The target is a lysozyme inhibitor LprI-like N-terminal domain-containing protein from Gammaproteobacteria, and the sequence used here may be just one domain of it. Its binding site is a mostly helical surface, with adjoining loops, that mixes nonpolar, polar and charged side chains.

Target sequence: MTPCGDEEPELVNNMKMKYGAVLLSSLLTTSVLATSGEIDCAKAATNYEVNHCASIELEQAQEELQRYLKTSLDLNQDDRELSQAILNAQQSWEQYYEAHCQAILTKWREGTIRTTMVLTCKTQLTKLRTHELWASFLTYVDNTSPELPEPQM

Starting minibinder, 63 residues: DRDEEIFEAFSEALATLRAGGPPEGPLKLIRMIFYARANPAISNSSAEMRELIIALEDELRKQ

This is the structural model for those sequences.
């Protein structure tokens, strides 16, 4: 039983478009020229390679944060005061996150390494926030297993 | 020990930067700098480590 994409809720389709995961068969027909996308991030050396890999890591950290945020909200959807408080805290965190990493950009503004510093700043803060959500909302003090595993820092 | 591994990695990167070459593993190096700065037990472990981090960041800023 495969659900058709048009039978999926509009929210699910909007989430897919938000993440930009569009897998079209036309992309498969052009993949013969995809060798330029094979950056080995363990060996990234040029500014382009380093920033490409740092951007991928940030995207992965942001996806993980969204997963832990969604789970935190879903578990508390019947407690509207708490779920709204979680959303409000996330909005405040987003303002802090942008401001702090802008300060990091300012600290490093004189060098070409500045982009890498900003991306690494954002990744670090995103991983810390994910852990904070997990510890605050997705664990139990008894023997109940956490709703999601402890996120990697 | 982790402090010794970080000290050696920063020392090698600083020497390479001063010699005009790119350090090996630049993204890993930058992640290690953020890690060390977030952990005062590492960044303040010795005067030598503090001075090394300062010197390394000064050279990186020239990039």
């Amino acid at each position: 039983m495969t659900p058709c994409g048009d039978e999926e809720p509009e929210l699910v389709n909007n989430m897919k478009m938000k993440y930009g995961a569009v897998l079209l068969s036309s992309l498969l027909t052009t993949s013969v020229l995809a060798t330029s996308g094979e950056i080995d991030c363990a060996k990234a050396a040029t500014n382009y390679e380093v920033n490409h890999c740092a951007s991928i890591e940030l995207e992965q950290a942001q996806e993980e944060l969204q997963r832990y945020l969604k789970t935190s909200l879903d578990l508390n959807q019947d407690d509207r005061e708490l779920s709204q408080a979680i959303l409000n805290a996330q909005q405040s965190w987003e303002q802090y996150y942008e401001a702090h990493c802008q300060a990091i950009l300012t600290k490093w503004r004189e060098g070409t390494i500045r982009t890498t510093m900003v991306l690494t700043c954002k990744t670090q803060l995103t991983k810390l926030r994910t852990h904070e959500l997990w510890a605050s909302f997705l664990t139990y003090v008894d023997n109940t297993s956490p709703e999601l595993p402890e996120p990697q820092m | 020990d982790r402090d010794e591994e970080i000290f050696e990695a920063f020392s090698e990167a600083l020497a390479t930067l001063r010699a005009g070459g790119p350090p090996e593993g630049p993204l890993k190096l930058i992640r290690m700098i953020f890690y060390a700065r977030a952990n005062p037990a590492i960044s303040n472990s010795s005067a030598e480590m503090r001075e090394l981090i300062i010197a390394l960041e000064d050279e990186l800023r020239k990039q």

All structures and binding outcomes here are computed predictions, not measurements.

The starting binder meets the site mainly through two helices. Helix 2 lays P26, L27, I30, R31 and F34 across a surface that includes target V50, E57, M117 and Q124, while helix 4 brings E57, L60 and R61 against target W108. Both chains have a glutamate at position 57. Each variant is made from the baseline, meaning the best design so far, and is compared with it. Mutations always refer to the binder.

F34I, in helix 2, gives far lower predicted affinity. The phenylalanine rests against target M117, T120, C121 and Q124, with a backbone hydrogen bond to Q124, whereas the isoleucine variant cannot be placed reliably on the target. Hydrophobicity alone seems insufficient: a shorter, branched side chain probably cannot cover the same surface as the ring.

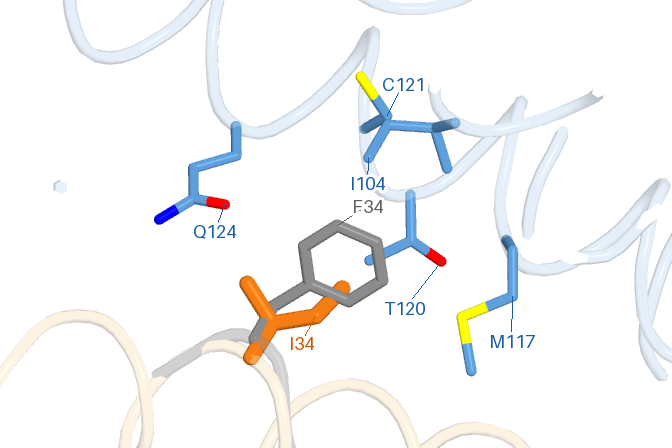
F34I near target I104, M117, T120, C121 and Q124, with the old side chain in gray, the new one in orange and target residues in blue. The close-ups each come from a single predicted structure, whose polar contacts are dashed; the text goes by what most predictions agree on, which may be fewer bonds.

With E57M/L60A in helix 4, predicted affinity is much lower. In the baseline, binder E57 forms a salt bridge with target K107, and both mutated residues touch target W108. The variant has no dependable binding geometry. Losing the charge or shrinking the leucine could each be responsible.

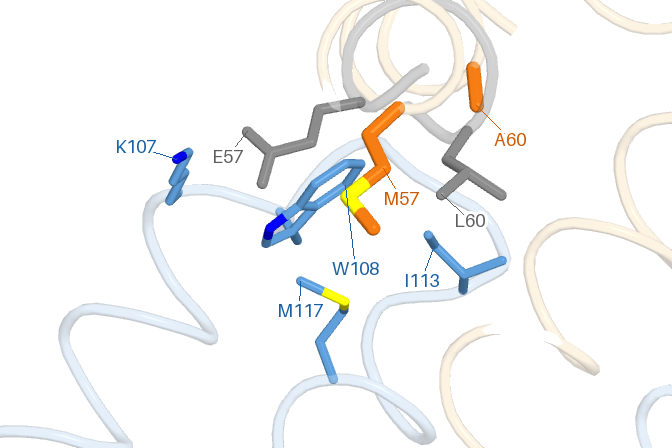
E57M/L60A with target K107, W108, I113 and M117.

Y35H/R61Q lowers predicted affinity sharply. Y35 in helix 2 only grazes target Q124, while R61 in helix 4 lies against target W108. The variant's placement is uncertain. Glutamine may offer the tryptophan less surface than the long arginine does, but its effect cannot be separated from the histidine's.

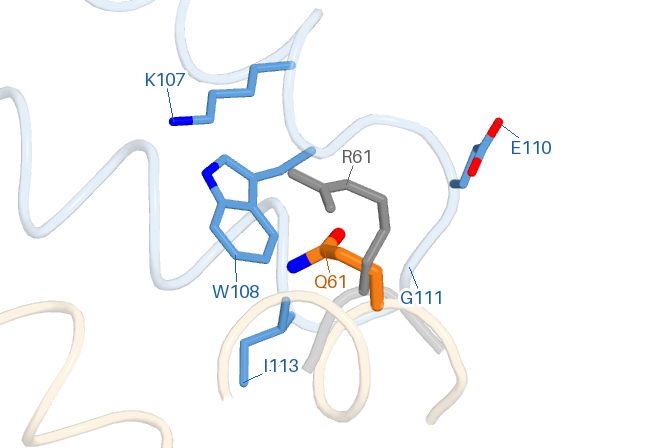
R61Q, with the variant laid onto the baseline pose, beside target K107, W108, E110, G111 and I113.

A19R leaves predicted affinity about the same. This helix 1 position makes no consistent target contact with either side chain. Elsewhere, binder R61 comes close to the similarly charged target K107, at no evident cost. The mutation is not kept.

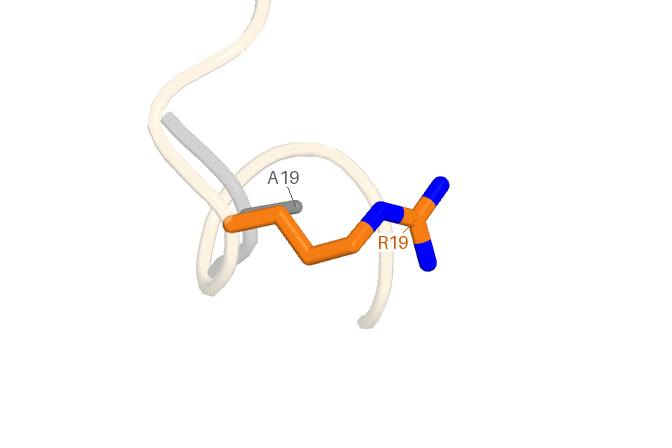
A19R, with no target residue close enough to be drawn.

For P26M/Q63N, predicted affinity is essentially unchanged. P26 in helix 2 touches target A45 and V50; methionine keeps only V50, and binder P22 picks up A45. At the binder's tail, N63 retains a backbone hydrogen bond to target T112 and adds one between the two backbones, but binder E57 loses its salt bridge to target K107. These shifts may offset one another, and the baseline stays as it is.

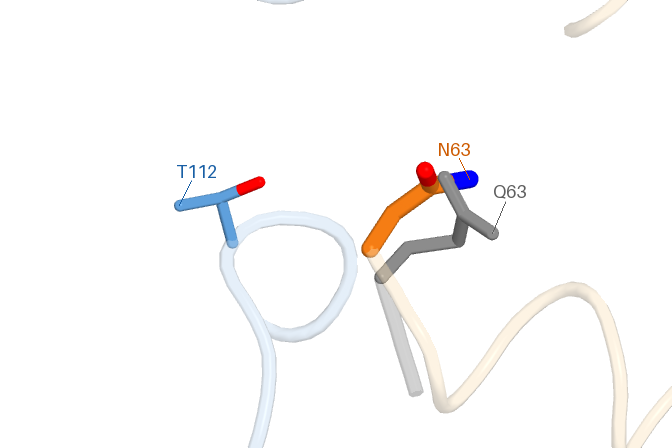
Q63N beside target T112.

Predicted affinity is lower with R31L/F34T. These helix 2 mutations remove both the charge that pairs with target E57 and the ring that covers target M117, T120, C121 and Q124. No convincing complex emerges, and either loss could contribute.

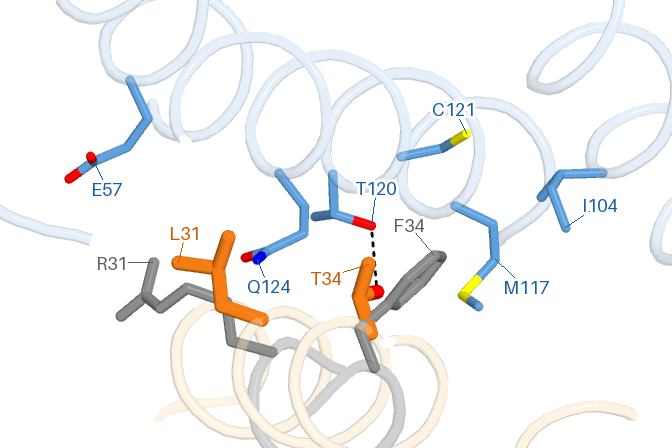
R31L/F34T with target E57, I104, M117, T120, C121 and Q124.

R31H makes little difference to predicted affinity. The salt bridge to target E57 gives way to a hydrogen bond with the same glutamate, which suggests that a polar partner can stand in for a full positive charge. The baseline keeps its arginine.

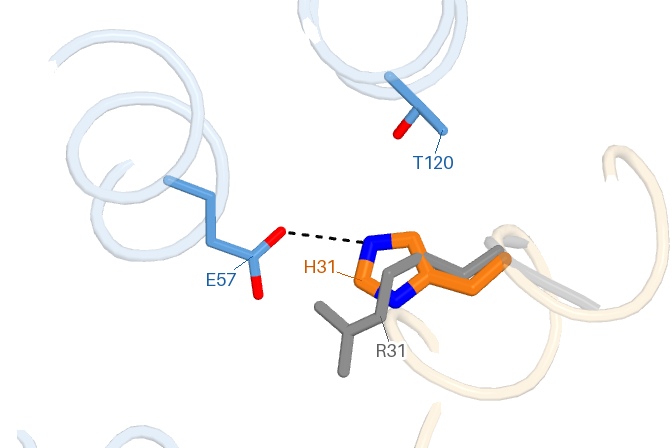
R31H near target E57 and T120.

R31P results in lower predicted affinity. Proline cannot replace the arginine's salt bridge to target E57, and the binder's position becomes uncertain. Unlike histidine, proline has no hydrogen bond to donate, and it may also distort helix 2.

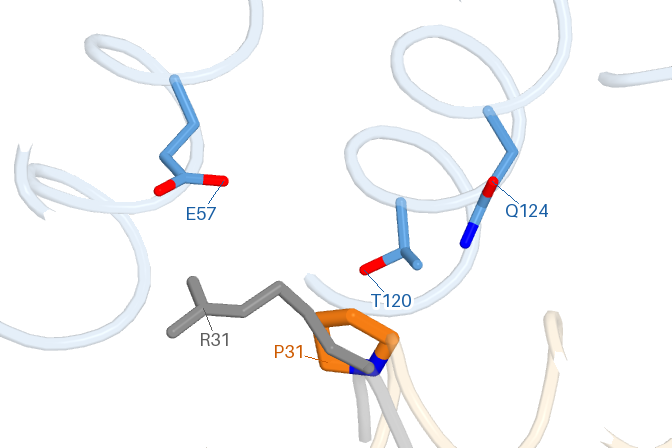
R31P with target E57, T120 and Q124.

With S11A, predicted affinity holds roughly level. Neither serine nor alanine at this helix 1 position engages the target steadily, which fits the lack of an effect. The serine stays.

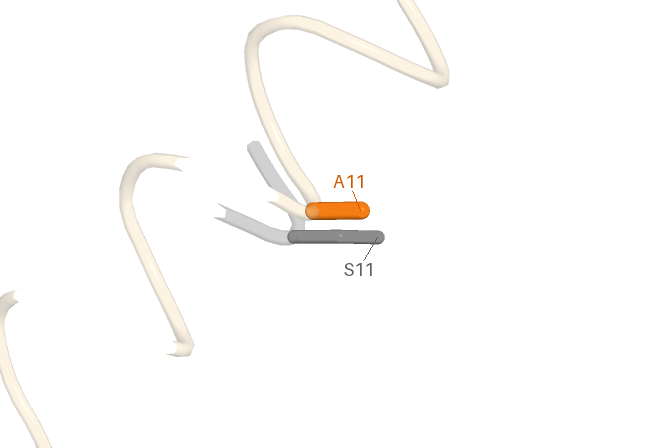
S11A, with no target residue near enough to show.

R61L, in helix 4, gives higher predicted affinity. The leucine keeps the arginine's contact with target W108 and also reaches target E110, although binder I30 loses touch with target I113. A nonpolar side chain plausibly suits the tryptophan better, and it removes a positive charge from the vicinity of target K107. This variant becomes the baseline.

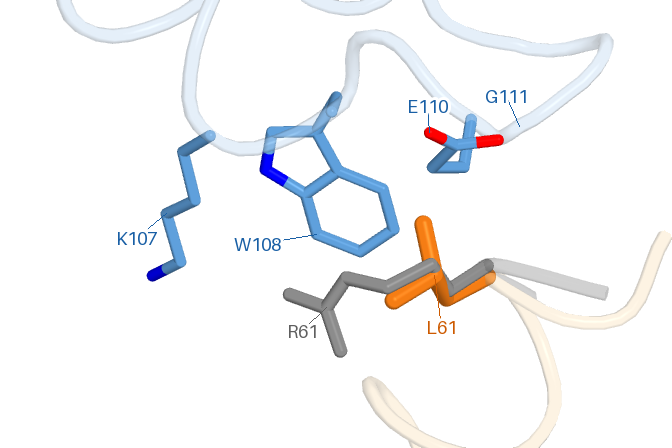
R61L beside target K107, W108, E110 and G111.

L27H makes predicted affinity far lower. In helix 2, the leucine sits against target V50, C53 and A54. Histidine touches all three and target E57 as well, but binder P26 loses target V50, and binder F34 loses its backbone hydrogen bond to target Q124. The polar ring probably fits this nonpolar patch poorly and unsettles the helix, so touching more residues need not help.

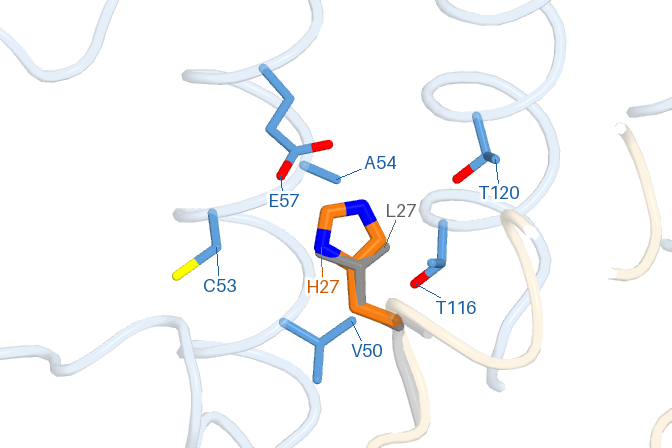
L27H among target V50, C53, A54, E57, T116 and T120.

Predicted affinity is higher with Y35E. Tyrosine and glutamate alike only brush target Q124 from helix 2, so the contacts do not explain the gain. Glutamate may simply suit a helical position at the edge of the interface. Y35E joins R61L in the baseline.

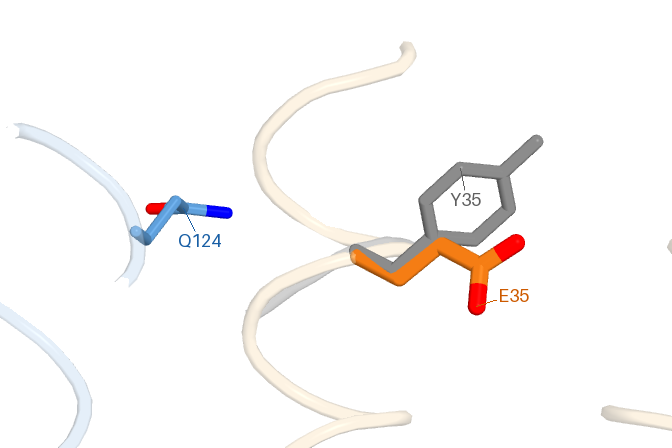
Y35E next to target Q124.

L60N lowers predicted affinity by a wide margin. This helix 4 leucine spans target W108 and I113, and with asparagine there is no trustworthy bound arrangement. The two side chains are similar in size, so the likely problem is a polar amide facing a nonpolar surface, perhaps compounded by asparagine's weaker preference for helices.

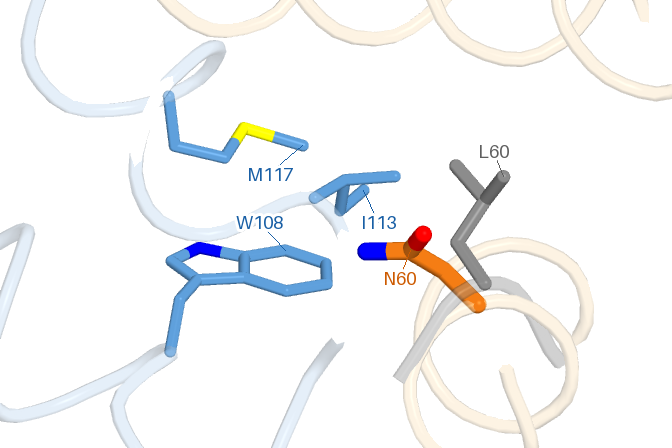
L60N, with the variant laid onto the baseline pose, near target W108, I113 and M117.

K28E/R31K, in helix 2, yields higher predicted affinity. K31 preserves the salt bridge to target E57 and also nestles against that residue. Position 28, previously without steady contact, now puts a negative charge near the same glutamate, which would ordinarily be unfavorable. The lysine's fit might outweigh that, but neither mutation is tested alone. Both are carried forward.

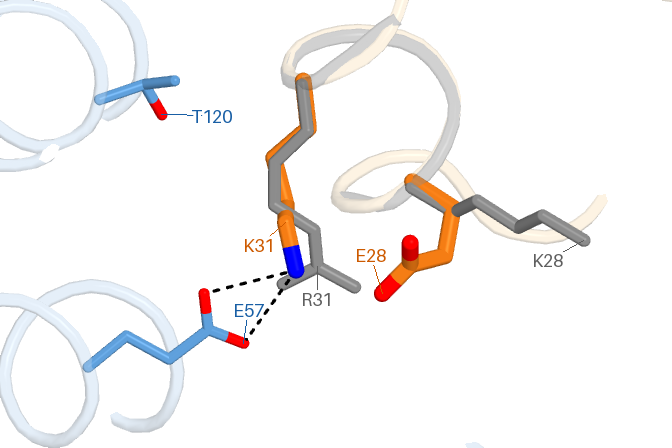
K28E/R31K with target E57 and T120.

With E57R in the binder's helix 4, predicted affinity is far lower. The glutamate pairs with target K107 and leans on target W108, while the arginine variant has no well-defined placement. Reversing the charge probably turns attraction to the lysine into repulsion.

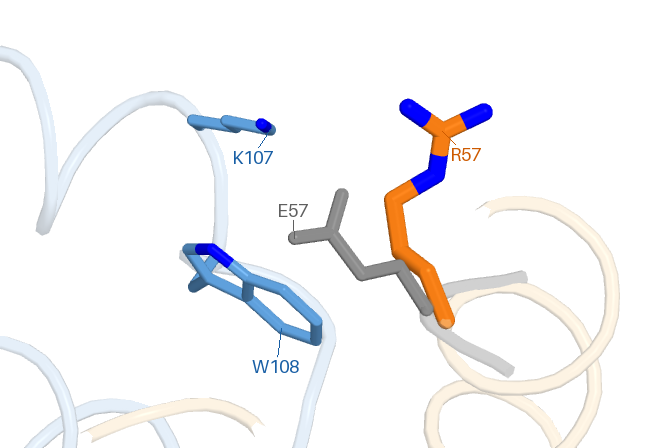
Binder E57R, with the variant laid onto the baseline pose, beside target K107 and W108.

L61R, which restores the starting residue, gives lower predicted affinity. Both side chains contact target W108, so the difference seems to lie in their chemistry. The result agrees with the earlier swap in the opposite direction, and leucine stays.

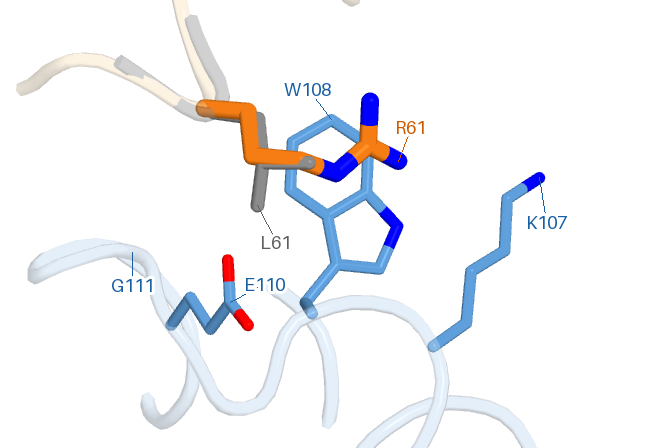
L61R near target K107, W108, E110 and G111.

R37Y/L60M has much lower predicted affinity. In the baseline, R37 in helix 2 sits near the positive charge of target K107, and L60 fits against target W108 and I113. Removing that repulsion while keeping position 60 nonpolar looks mild, yet the variant cannot be positioned with confidence. The bulky tyrosine, the more flexible methionine or both may be responsible.

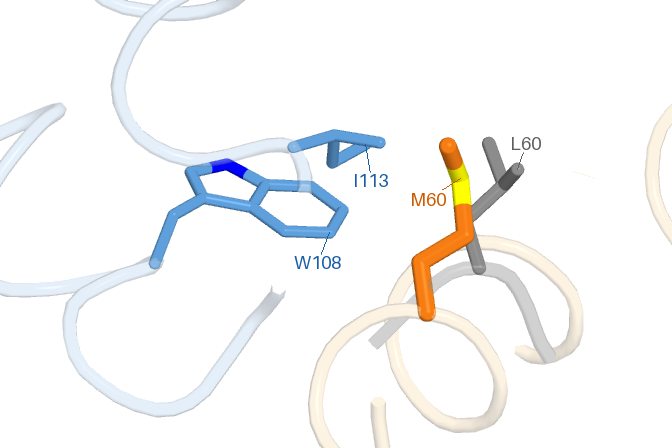
L60M beside target W108 and I113.

The best design overall is K28E/R31K/Y35E/R61L. Its predicted affinity is far higher than that of the starting binder, and its interface is modelled with confidence.

Final sequence: DRDEEIFEAFSEALATLRAGGPPEGPLELIKMIFEARANPAISNSSAEMRELIIALEDELLKQ

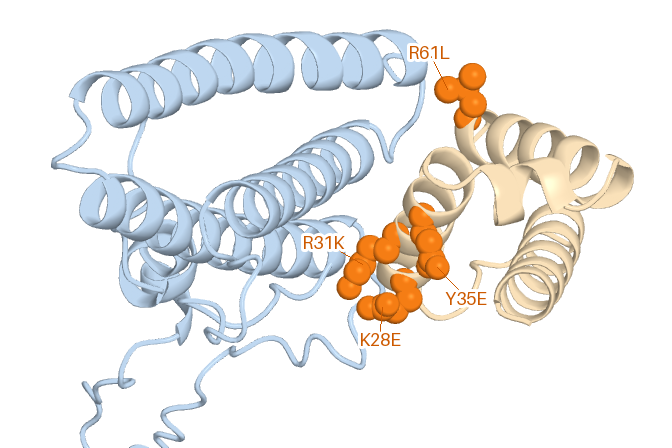
The whole final complex, with the target in pale blue, the binder in pale orange and the side chains that differ from the start as orange spheres.

The predictions favor a binder that covers two largely nonpolar patches and supplies a partner for the charged residue beside each. On helix 2, that means leucine at 27 against target V50, C53 and A54, and phenylalanine at 34 against target M117, T120, C121 and Q124. Binder P26 and I30 complete this face, though neither is tested alone. Position 31 does best with a positive charge or hydrogen bond donor for target E57, with lysine appearing alongside binder E28 in the best design. At the edge, glutamate is preferred to tyrosine at 35, for reasons the contacts leave open.

On helix 4, the predictions favor leucines at 60 and 61 against target W108, and glutamate at binder position 57 opposite target K107. The mutations tried on helix 1 make little difference. The changes to avoid are polar side chains at 27 or 60, a smaller branched residue at 34, proline at 31, and arginine at 57 or 61.